Client: My target is the photosystem II reaction center protein Psb28 from Prochlorococcus marinus: MSSSKINPAIQFYEGVDETAIPEIRLTRSKDGKTGQAIFVFQKPDALSEATTGDITGMTLIDDEGALKTREVKARFLNGEPSAIEATYTWKTESDFERFMRFAERYAKKNGLGYSSK

My starting nanobody is: EVQLVESGGGLVQPGGSLRLSCAASGFTFRLWYMSWVRQAPGKGLEWVAVINLGGSSTDYVDSVKGRFTISRDNAKKSLYLQMNSLRAEDTAVYYCARGLPGPNPLFRDDSYVRGQGTLVTVSS

Here is the predicted structure of the unmutated complex.
């Protein structure tokens, strides 16, 4: 039996997987217990001519379920939205480990890894 | 100040073994993913292995799977790499690293720290 899993995905609209690959920057508090992942998506599908200009959140999806944030904002170039910046914050070690399981699955799905480059 | 100090490198014959150690200080060791990376002469950095906070999850670059084992001792604030069945292609400076194993371009870990390295030479 194959070990098929729900493909990890990032969504700005329910049910619509974003295909742009973000840059993710990680920061941690001095004690290491809290921190943030800051996602920057250049020219994401979510900002195409789709009619939904009301992006109010970002959902990170894998086989363990969903992680959500409402800290999402657009970046503009020449008056037009060109990028999305979204911030996911964890407050506990357990939340960090859960976020990291998503991030590792997402990276593997997209062929991203330190040793491959 | 964050410090990572590697030791245990040296000259070894093909098929031999070495155990690398990394002493960590200046941060709460148990709260960080830890990695080993290496740089062969004239080459770029290659991620070798990663271990999660408690050591229950590990991962390795394909070329070392089955031969290398990463481990950690959170009480001693130490990271280890057991290297068995060494090959000439394993010749490199090995670095202990604090932070995520996801390199460019997906991850930029603002808190990524790498030690000074320890040289492993595998040669007849």

How does it sit?

Consultant: All structures and outcomes here are predicted, not measured. Numbering is sequential rather than by antibody convention, and residues are the binder's unless I say target.

In CDR3, Leu106, Arg108 and Asp110 pair backbones with the target strand at Ile24 and Leu26, while Phe107 covers those hydrophobic side chains. Tyr33 and Leu53 lean on a target helix around Phe96, and Leu31 and Trp32 meet target Arg28. This design is the incumbent until a mutant beats it.

Client: Leu106 nestles among target Pro22, Ile24, Tyr106, Ala107 and Leu112. Tell me whether Leu106Gly affects binding.

Consultant: It doesn't appear to in the predictions. The binder shifts, and Gly106 bonds to target Gly113's backbone, perhaps offsetting the lost packing.

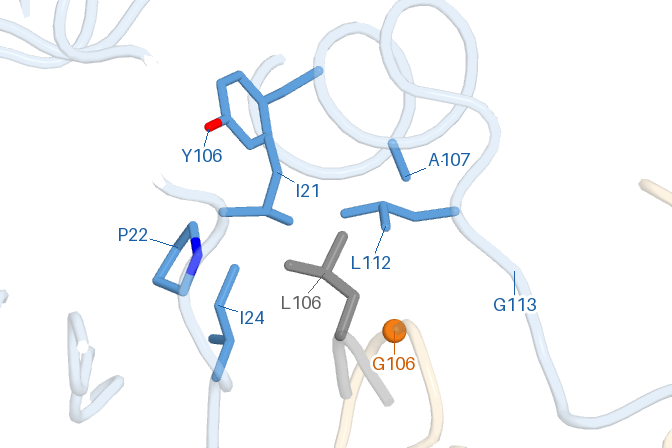
Leu106Gly near target Ile24 and Gly113, with the old residue gray, the new orange and the target blue. Dashes in these pictures mark polar contacts in a single prediction; only those that persist from model to model count as bonds in the text.

Client: Trp32 touches target Arg28, and Leu53 target Phe96 and Glu97. Are Trp32Phe and Leu53Trp, with Leu106Phe in that hydrophobic patch, affinity-enhancing or affinity-reducing?

Consultant: Expected to be neither. Phe32 adds target Asp31 and Gly32, Phe106 adds target Ile21, and Trp53 moves to target Met100 and Glu104. Tyr33 loses its helix contacts, so gains and losses may cancel.

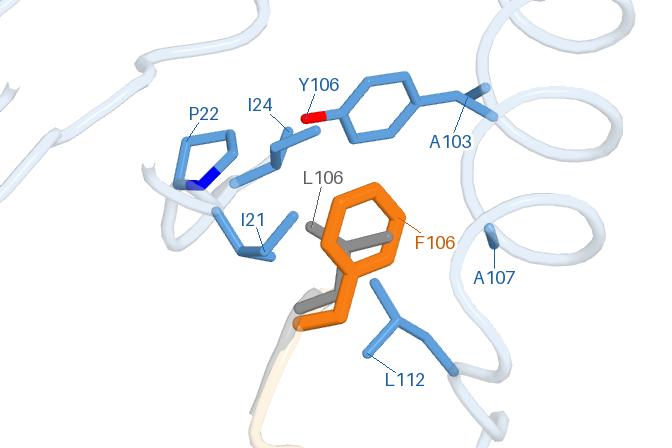
Leu106Phe near target Ile21, Ile24 and Leu112.

Client: Tyr33 rests on target Phe96 and Met100. Does Tyr33Val reduce affinity?

Consultant: No, predicted affinity holds. Valine only grazes target Met100, but a shifted pose links Arg30 to target Glu97 and Asn52 to target Glu104, possibly compensating.

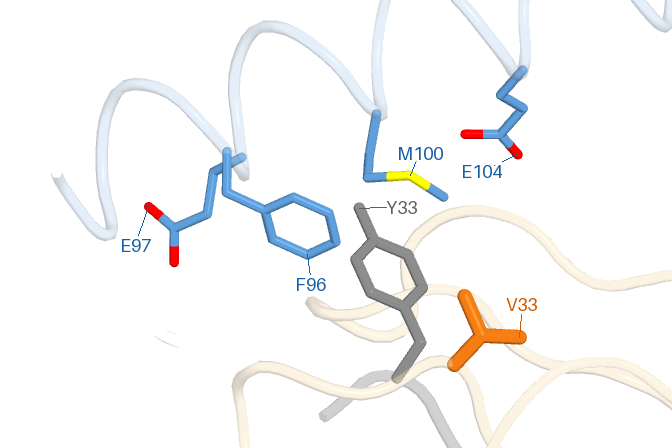
Tyr33Val near target Phe96 and Met100.

Client: Pro103 lies against target Gly113 and Tyr114. Does Pro103Leu affect binding?

Consultant: Not appreciably, as modelled. Leucine meets target Ser115 and Lys117 instead, apparently an even trade along the target's tail.

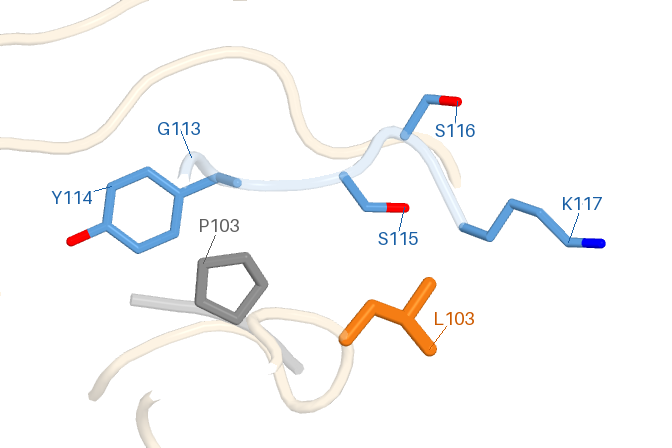
Pro103Leu beside target Gly113 through Lys117.

Client: Is Tyr33His, at that contact with target Phe96 and Met100, enhancing or reducing?

Consultant: Expected to be enhancing, and this mutant becomes the incumbent. The binder shifts and His33 meets target Tyr114. The links to target Glu97 and Glu104 appear as they did with valine, so histidine's ring contact may be the difference.

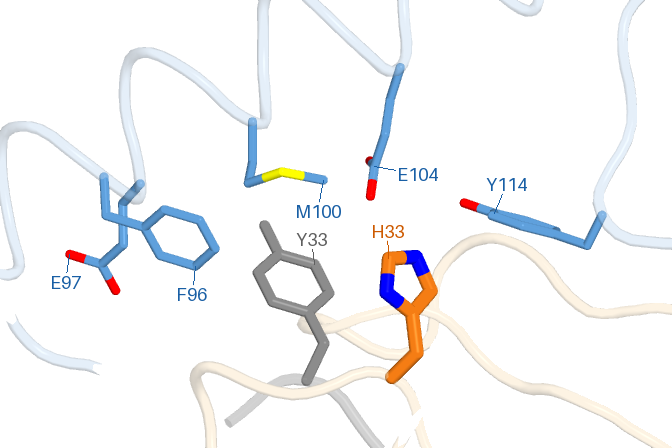
Tyr33His near target Met100, Glu104 and Tyr114.

Client: His33 and Leu100 touch target Tyr114, and Arg108 forms a salt bridge with target Glu23. Do His33Tyr, Leu100Ile and Arg108Tyr together reduce affinity?

Consultant: No, computed affinity stays level. Tyr33 hydrogen-bonds to target Glu104, and Tyr108 to target Glu23 and Arg25, while Ile100 only brushes target Tyr114. Leu106 loses its strand bond, perhaps cancelling the gains.

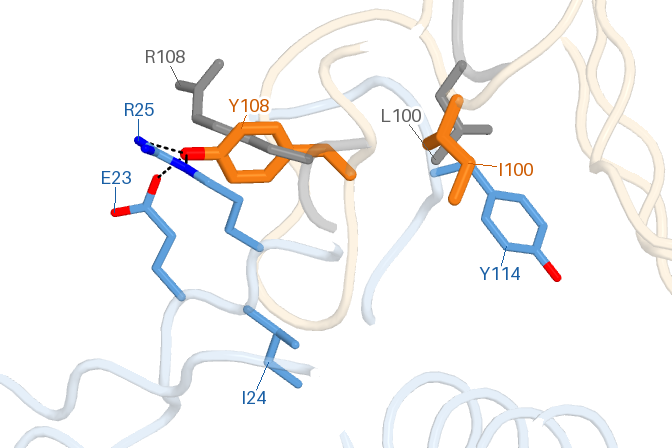
Arg108Tyr and Leu100Ile with target Glu23, Arg25 and Tyr114.

Client: Tell me whether Arg108Tyr alone, at that salt bridge, affects binding.

Consultant: It seems to: predicted binding weakens. Tyrosine keeps the backbone pairing and hydrogen-bonds to target Glu23. A neutral bond probably replaces the charge pair poorly, though the previous mutant's other swaps apparently made up for it.

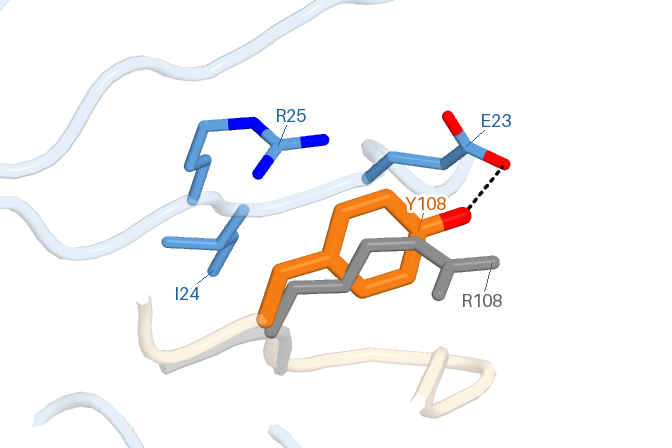
Arg108Tyr beside target Glu23, Ile24 and Arg25.

Client: Leu31 touches target Glu93, Phe96 and Glu97, Leu106 fills its patch, and Asp109 pairs with target Arg28. Are Leu31Lys, Leu106Gly and Asp109Lys together enhancing or reducing?

Consultant: Expected to be strongly reducing. No reliable pose emerges, so contacts cannot explain it. Lost hydrophobic packing and a positive charge facing target Arg28 are plausible causes, but neither is isolated.

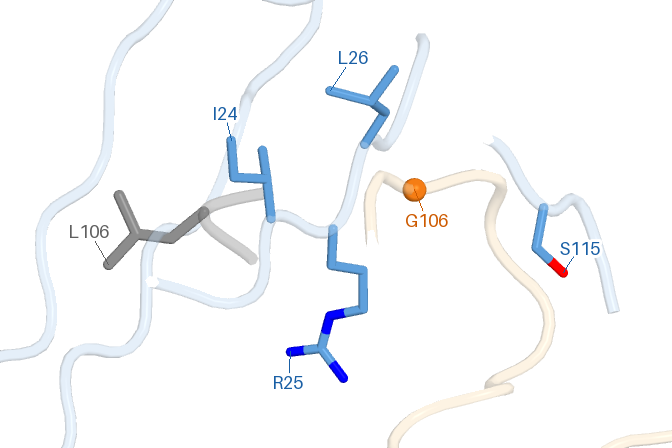
Leu106Gly near target Ile24 and Leu26, with the old binder overlaid on the new pose.

Client: Phe107 sits among target Ile24, Leu26, Met100 and Ala103. Does Phe107Tyr reduce affinity?

Consultant: Yes, slightly, in the prediction. Tyrosine keeps all those contacts except target Ala103. Its hydroxyl may suit this greasy site poorly.

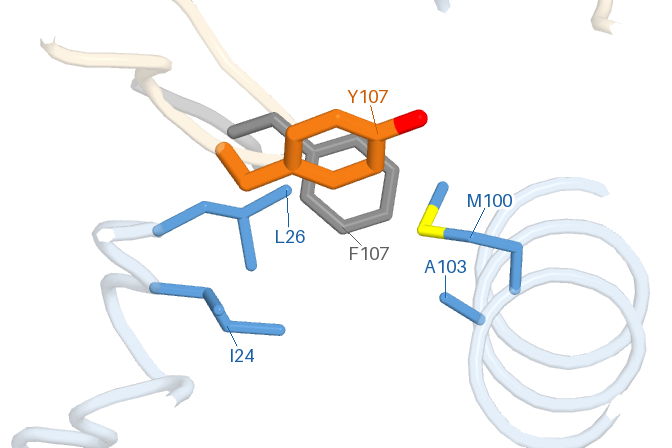
Phe107Tyr among target Ile24, Leu26, Met100 and Ala103.

Client: Asn104 hydrogen-bonds to target Tyr114's backbone. Does Asn104Ile affect binding?

Consultant: It isn't predicted to. The pose shifts and isoleucine finds target Ile24 and Ala103, while Leu106 loses hold of target Ile24. One hydrophobic contact seemingly replaces another.

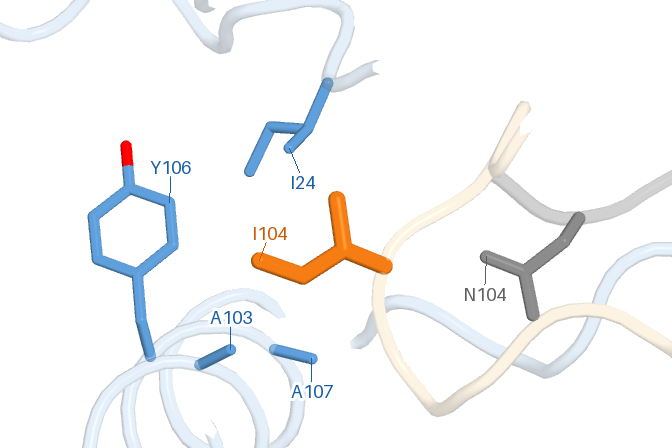
Asn104Ile near target Ile24 and Ala103, with the old binder overlaid on the new pose.

Client: Phe107 lies between the target's strand and helix, and Arg108 pairs with target Glu23. Is Phe107Leu with Arg108Tyr enhancing or reducing?

Consultant: Expected to be reducing, with a placement too uncertain to interpret. Arg108Tyr was already unfavorable alone, so leucine's share is unknown.

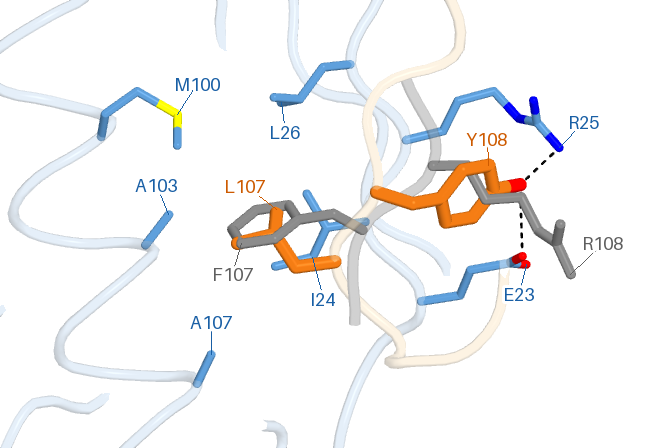
Arg108Tyr and Phe107Leu with target Glu23, Leu26 and Met100.

Client: Thr28 skims target Asp31, Lys33 and Glu93, and Trp32 leans on target Arg28. Do Thr28Lys and Trp32Ser reduce affinity?

Consultant: Yes, predicted affinity falls sharply, and no dependable pose remains. Serine may remove useful ring packing, or lysine may repel target Lys33; the effects can't be separated.

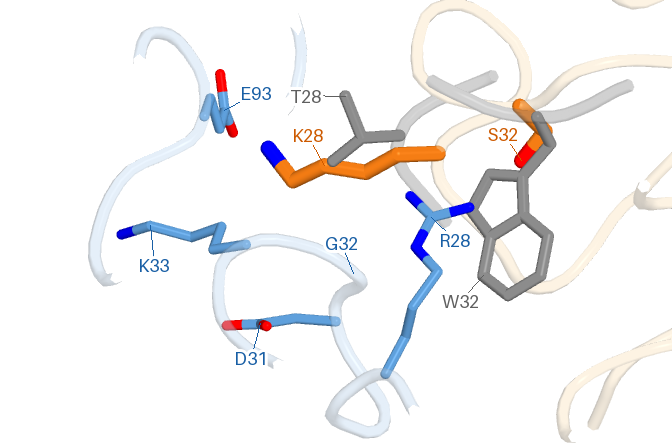
Thr28Lys and Trp32Ser near target Arg28, Asp31 and Lys33.

Client: Thr28 skims that same loop, His33 touches target Tyr114, and Asn52 bonds to target Glu104. Tell me whether Thr28Asn, His33Gly and Asn52Trp affect binding.

Consultant: They don't appear to, as computed. Gly33 has no stable contact, but Asn28 bonds to target Asp31's backbone and Trp52 covers target Met100, Ala103 and Glu104, possibly compensating.

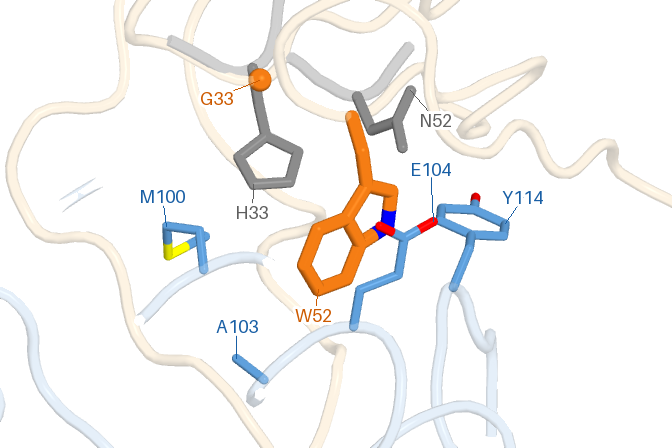
Asn52Trp and His33Gly near target Met100, Glu104 and Tyr114.

Client: Trp32 meets target Arg28, Ser57 grazes target Tyr114, and Leu106 occupies the patch by target Ile24. Are Trp32Phe, Ser57Asn and Leu106Phe enhancing or reducing?

Consultant: Expected to be strongly enhancing, and all three join His33 in the incumbent. Phe32 adds target Asp31 and Gly32, while Phe27, Thr28 and Arg98 also engage that loop. Asn57 hydrogen-bonds to target Tyr114, and Phe106 reaches target Ile21. Both phenylalanines appeared in an earlier neutral mutant, so their value probably depends on the surrounding residues.

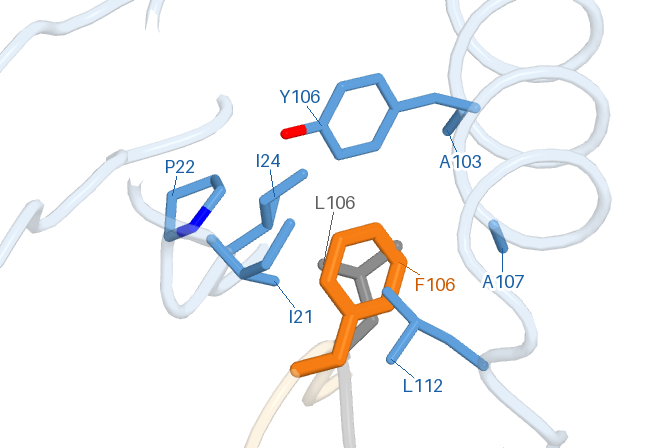
Leu106Phe among target Ile21, Ile24, Tyr106 and Leu112.

Client: Pro105 brushes target Glu23, and Asp110 forms a salt bridge with target Arg25. Do Pro105Arg and Asp110Trp reduce affinity?

Consultant: Yes, they reduce modelled affinity. Arg105 makes only glancing contact, and Trp110 keeps the backbone pairing without the salt bridge. That lost charge pair is a likely cause, though not isolated.

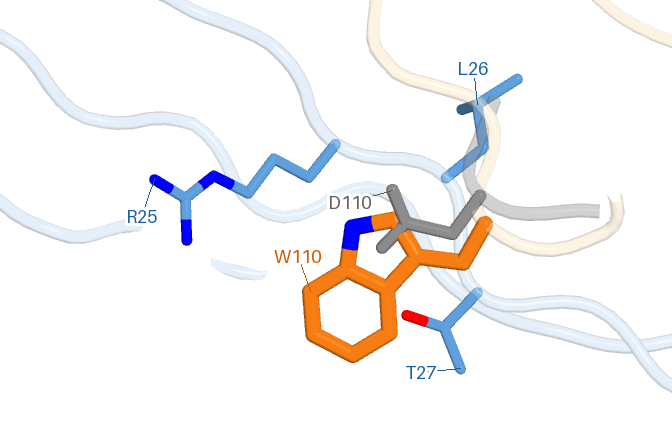
Asp110Trp beside target Arg25 and Leu26.

Client: Phe32 fits against target Arg28, Asp31 and Gly32. Does the reversal Phe32Trp affect binding?

Consultant: It seems to: predicted binding weakens greatly. Tryptophan retains only target Arg28, and Phe27 and Thr28 let go of target Asp31. This isolates Phe32 as important here, probably because its smaller ring lets CDR1 settle against the target loop.

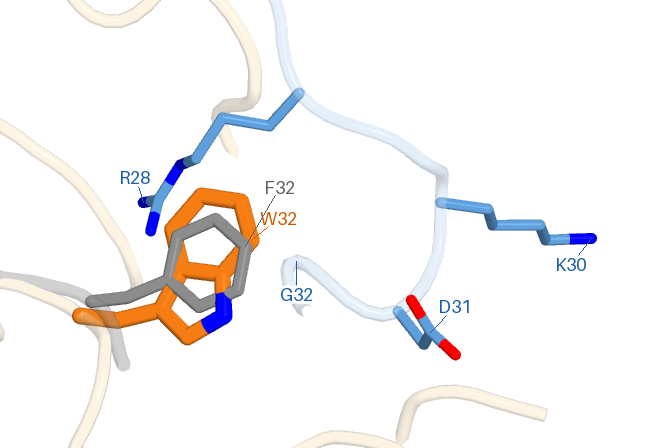
Phe32Trp near target Arg28, Asp31 and Gly32.

Client: His33 touches target Tyr114. Is His33Tyr alone enhancing or reducing?

Consultant: Expected to be reducing. Tyrosine touches more, adding target Met100 and Glu104, but Asn52 loses its bond to that glutamate. The larger ring may displace a useful neighbor.

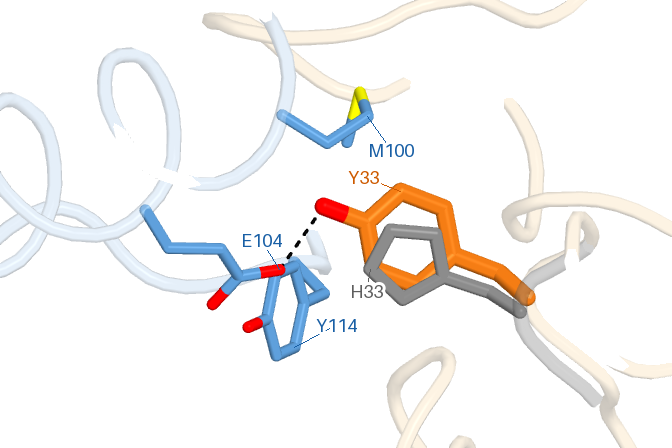
His33Tyr near target Met100, Glu104 and Tyr114.

Client: Pro103 shares a backbone bond with target Ser116, and Phe106 contacts target Ile21, Ile24, Tyr106, Ala107 and Leu112. Do Pro103Tyr and Phe106Trp reduce affinity?

Consultant: No, they raise predicted affinity, and both enter the incumbent. Tyr103 only skims target Ser116. Trp106 keeps target Ile24, Ala107 and Leu112 and hydrogen-bonds to target Gly113's backbone. Its ring NH, which phenylalanine lacks, may explain the gain, but neither swap is isolated.

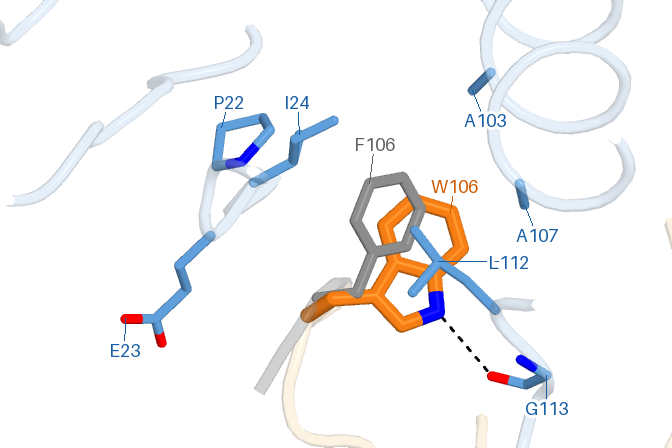
Phe106Trp near target Ile24, Leu112 and Gly113.

Client: Asn104 lies against target Tyr114 and bonds to its backbone. Tell me whether Asn104Trp affects binding.

Consultant: It seems to: computed binding weakens. Tryptophan touches target Tyr114 and Ser115 without that bond, and Trp106 loses its packing against target Ile24. Since isoleucine was tolerated earlier, bulk is a likelier cause than the missing bond alone.

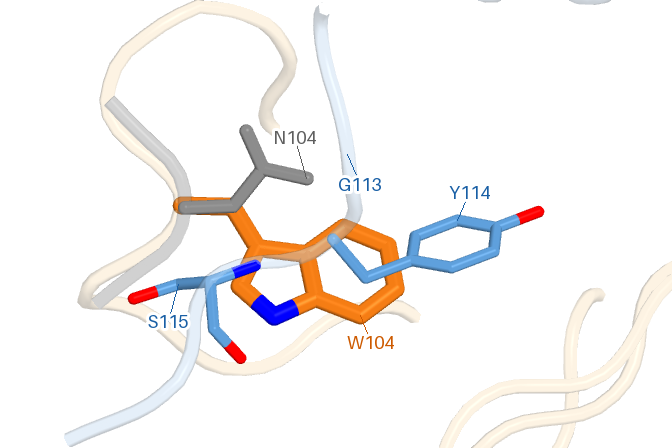
Asn104Trp beside target Gly113, Tyr114 and Ser115.

Client: Which design comes out best?

Consultant: The incumbent carrying Trp32Phe, Tyr33His, Ser57Asn, Pro103Tyr and Leu106Trp: EVQLVESGGGLVQPGGSLRLSCAASGFTFRLFHMSWVRQAPGKGLEWVAVINLGGSNTDYVDSVKGRFTISRDNAKKSLYLQMNSLRAEDTAVYYCARGLPGYNPWFRDDSYVRGQGTLVTVSS

It is predicted to bind far better than the start, with moderate confidence in its interface.

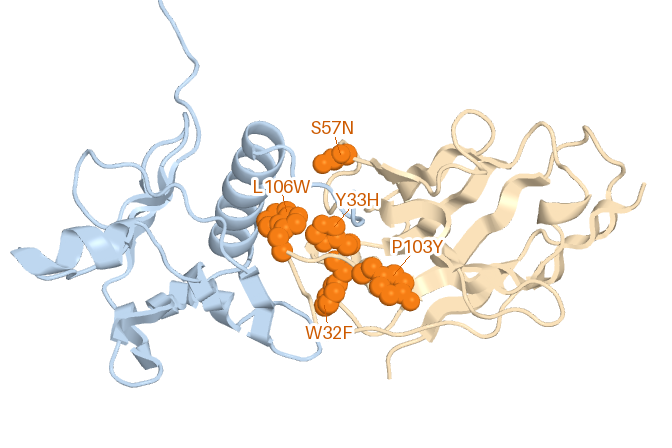
The final complex, with the target pale blue, the binder pale orange and changed side chains as orange spheres.

Client: What does this target want from a binder?

Consultant: The predictions favor a CDR3 that pairs backbones with target Ile24 and Leu26 and covers the adjoining hydrophobic surface with Trp106 and Phe107. They favor keeping Arg108, with aspartates at 109 and 110 facing target Arg28 and Arg25.

Against the target helix, they favor Arg30 for target Glu93 and Glu97, leucines at 31 and 53 for target Phe96, and polar Asn52 for target Glu104. Phe32 supplies a compact ring for the target loop at Asp31, while His33, Asn57 and Asn104 gather around target Tyr114.

In this setting they disfavor tryptophan at 32 or 104, a lone swap to tyrosine at 33 or 108 and, mildly, tyrosine at 107. Replacing either aspartate or shrinking residue 32 to serine also looks risky, though that evidence comes only from combined swaps.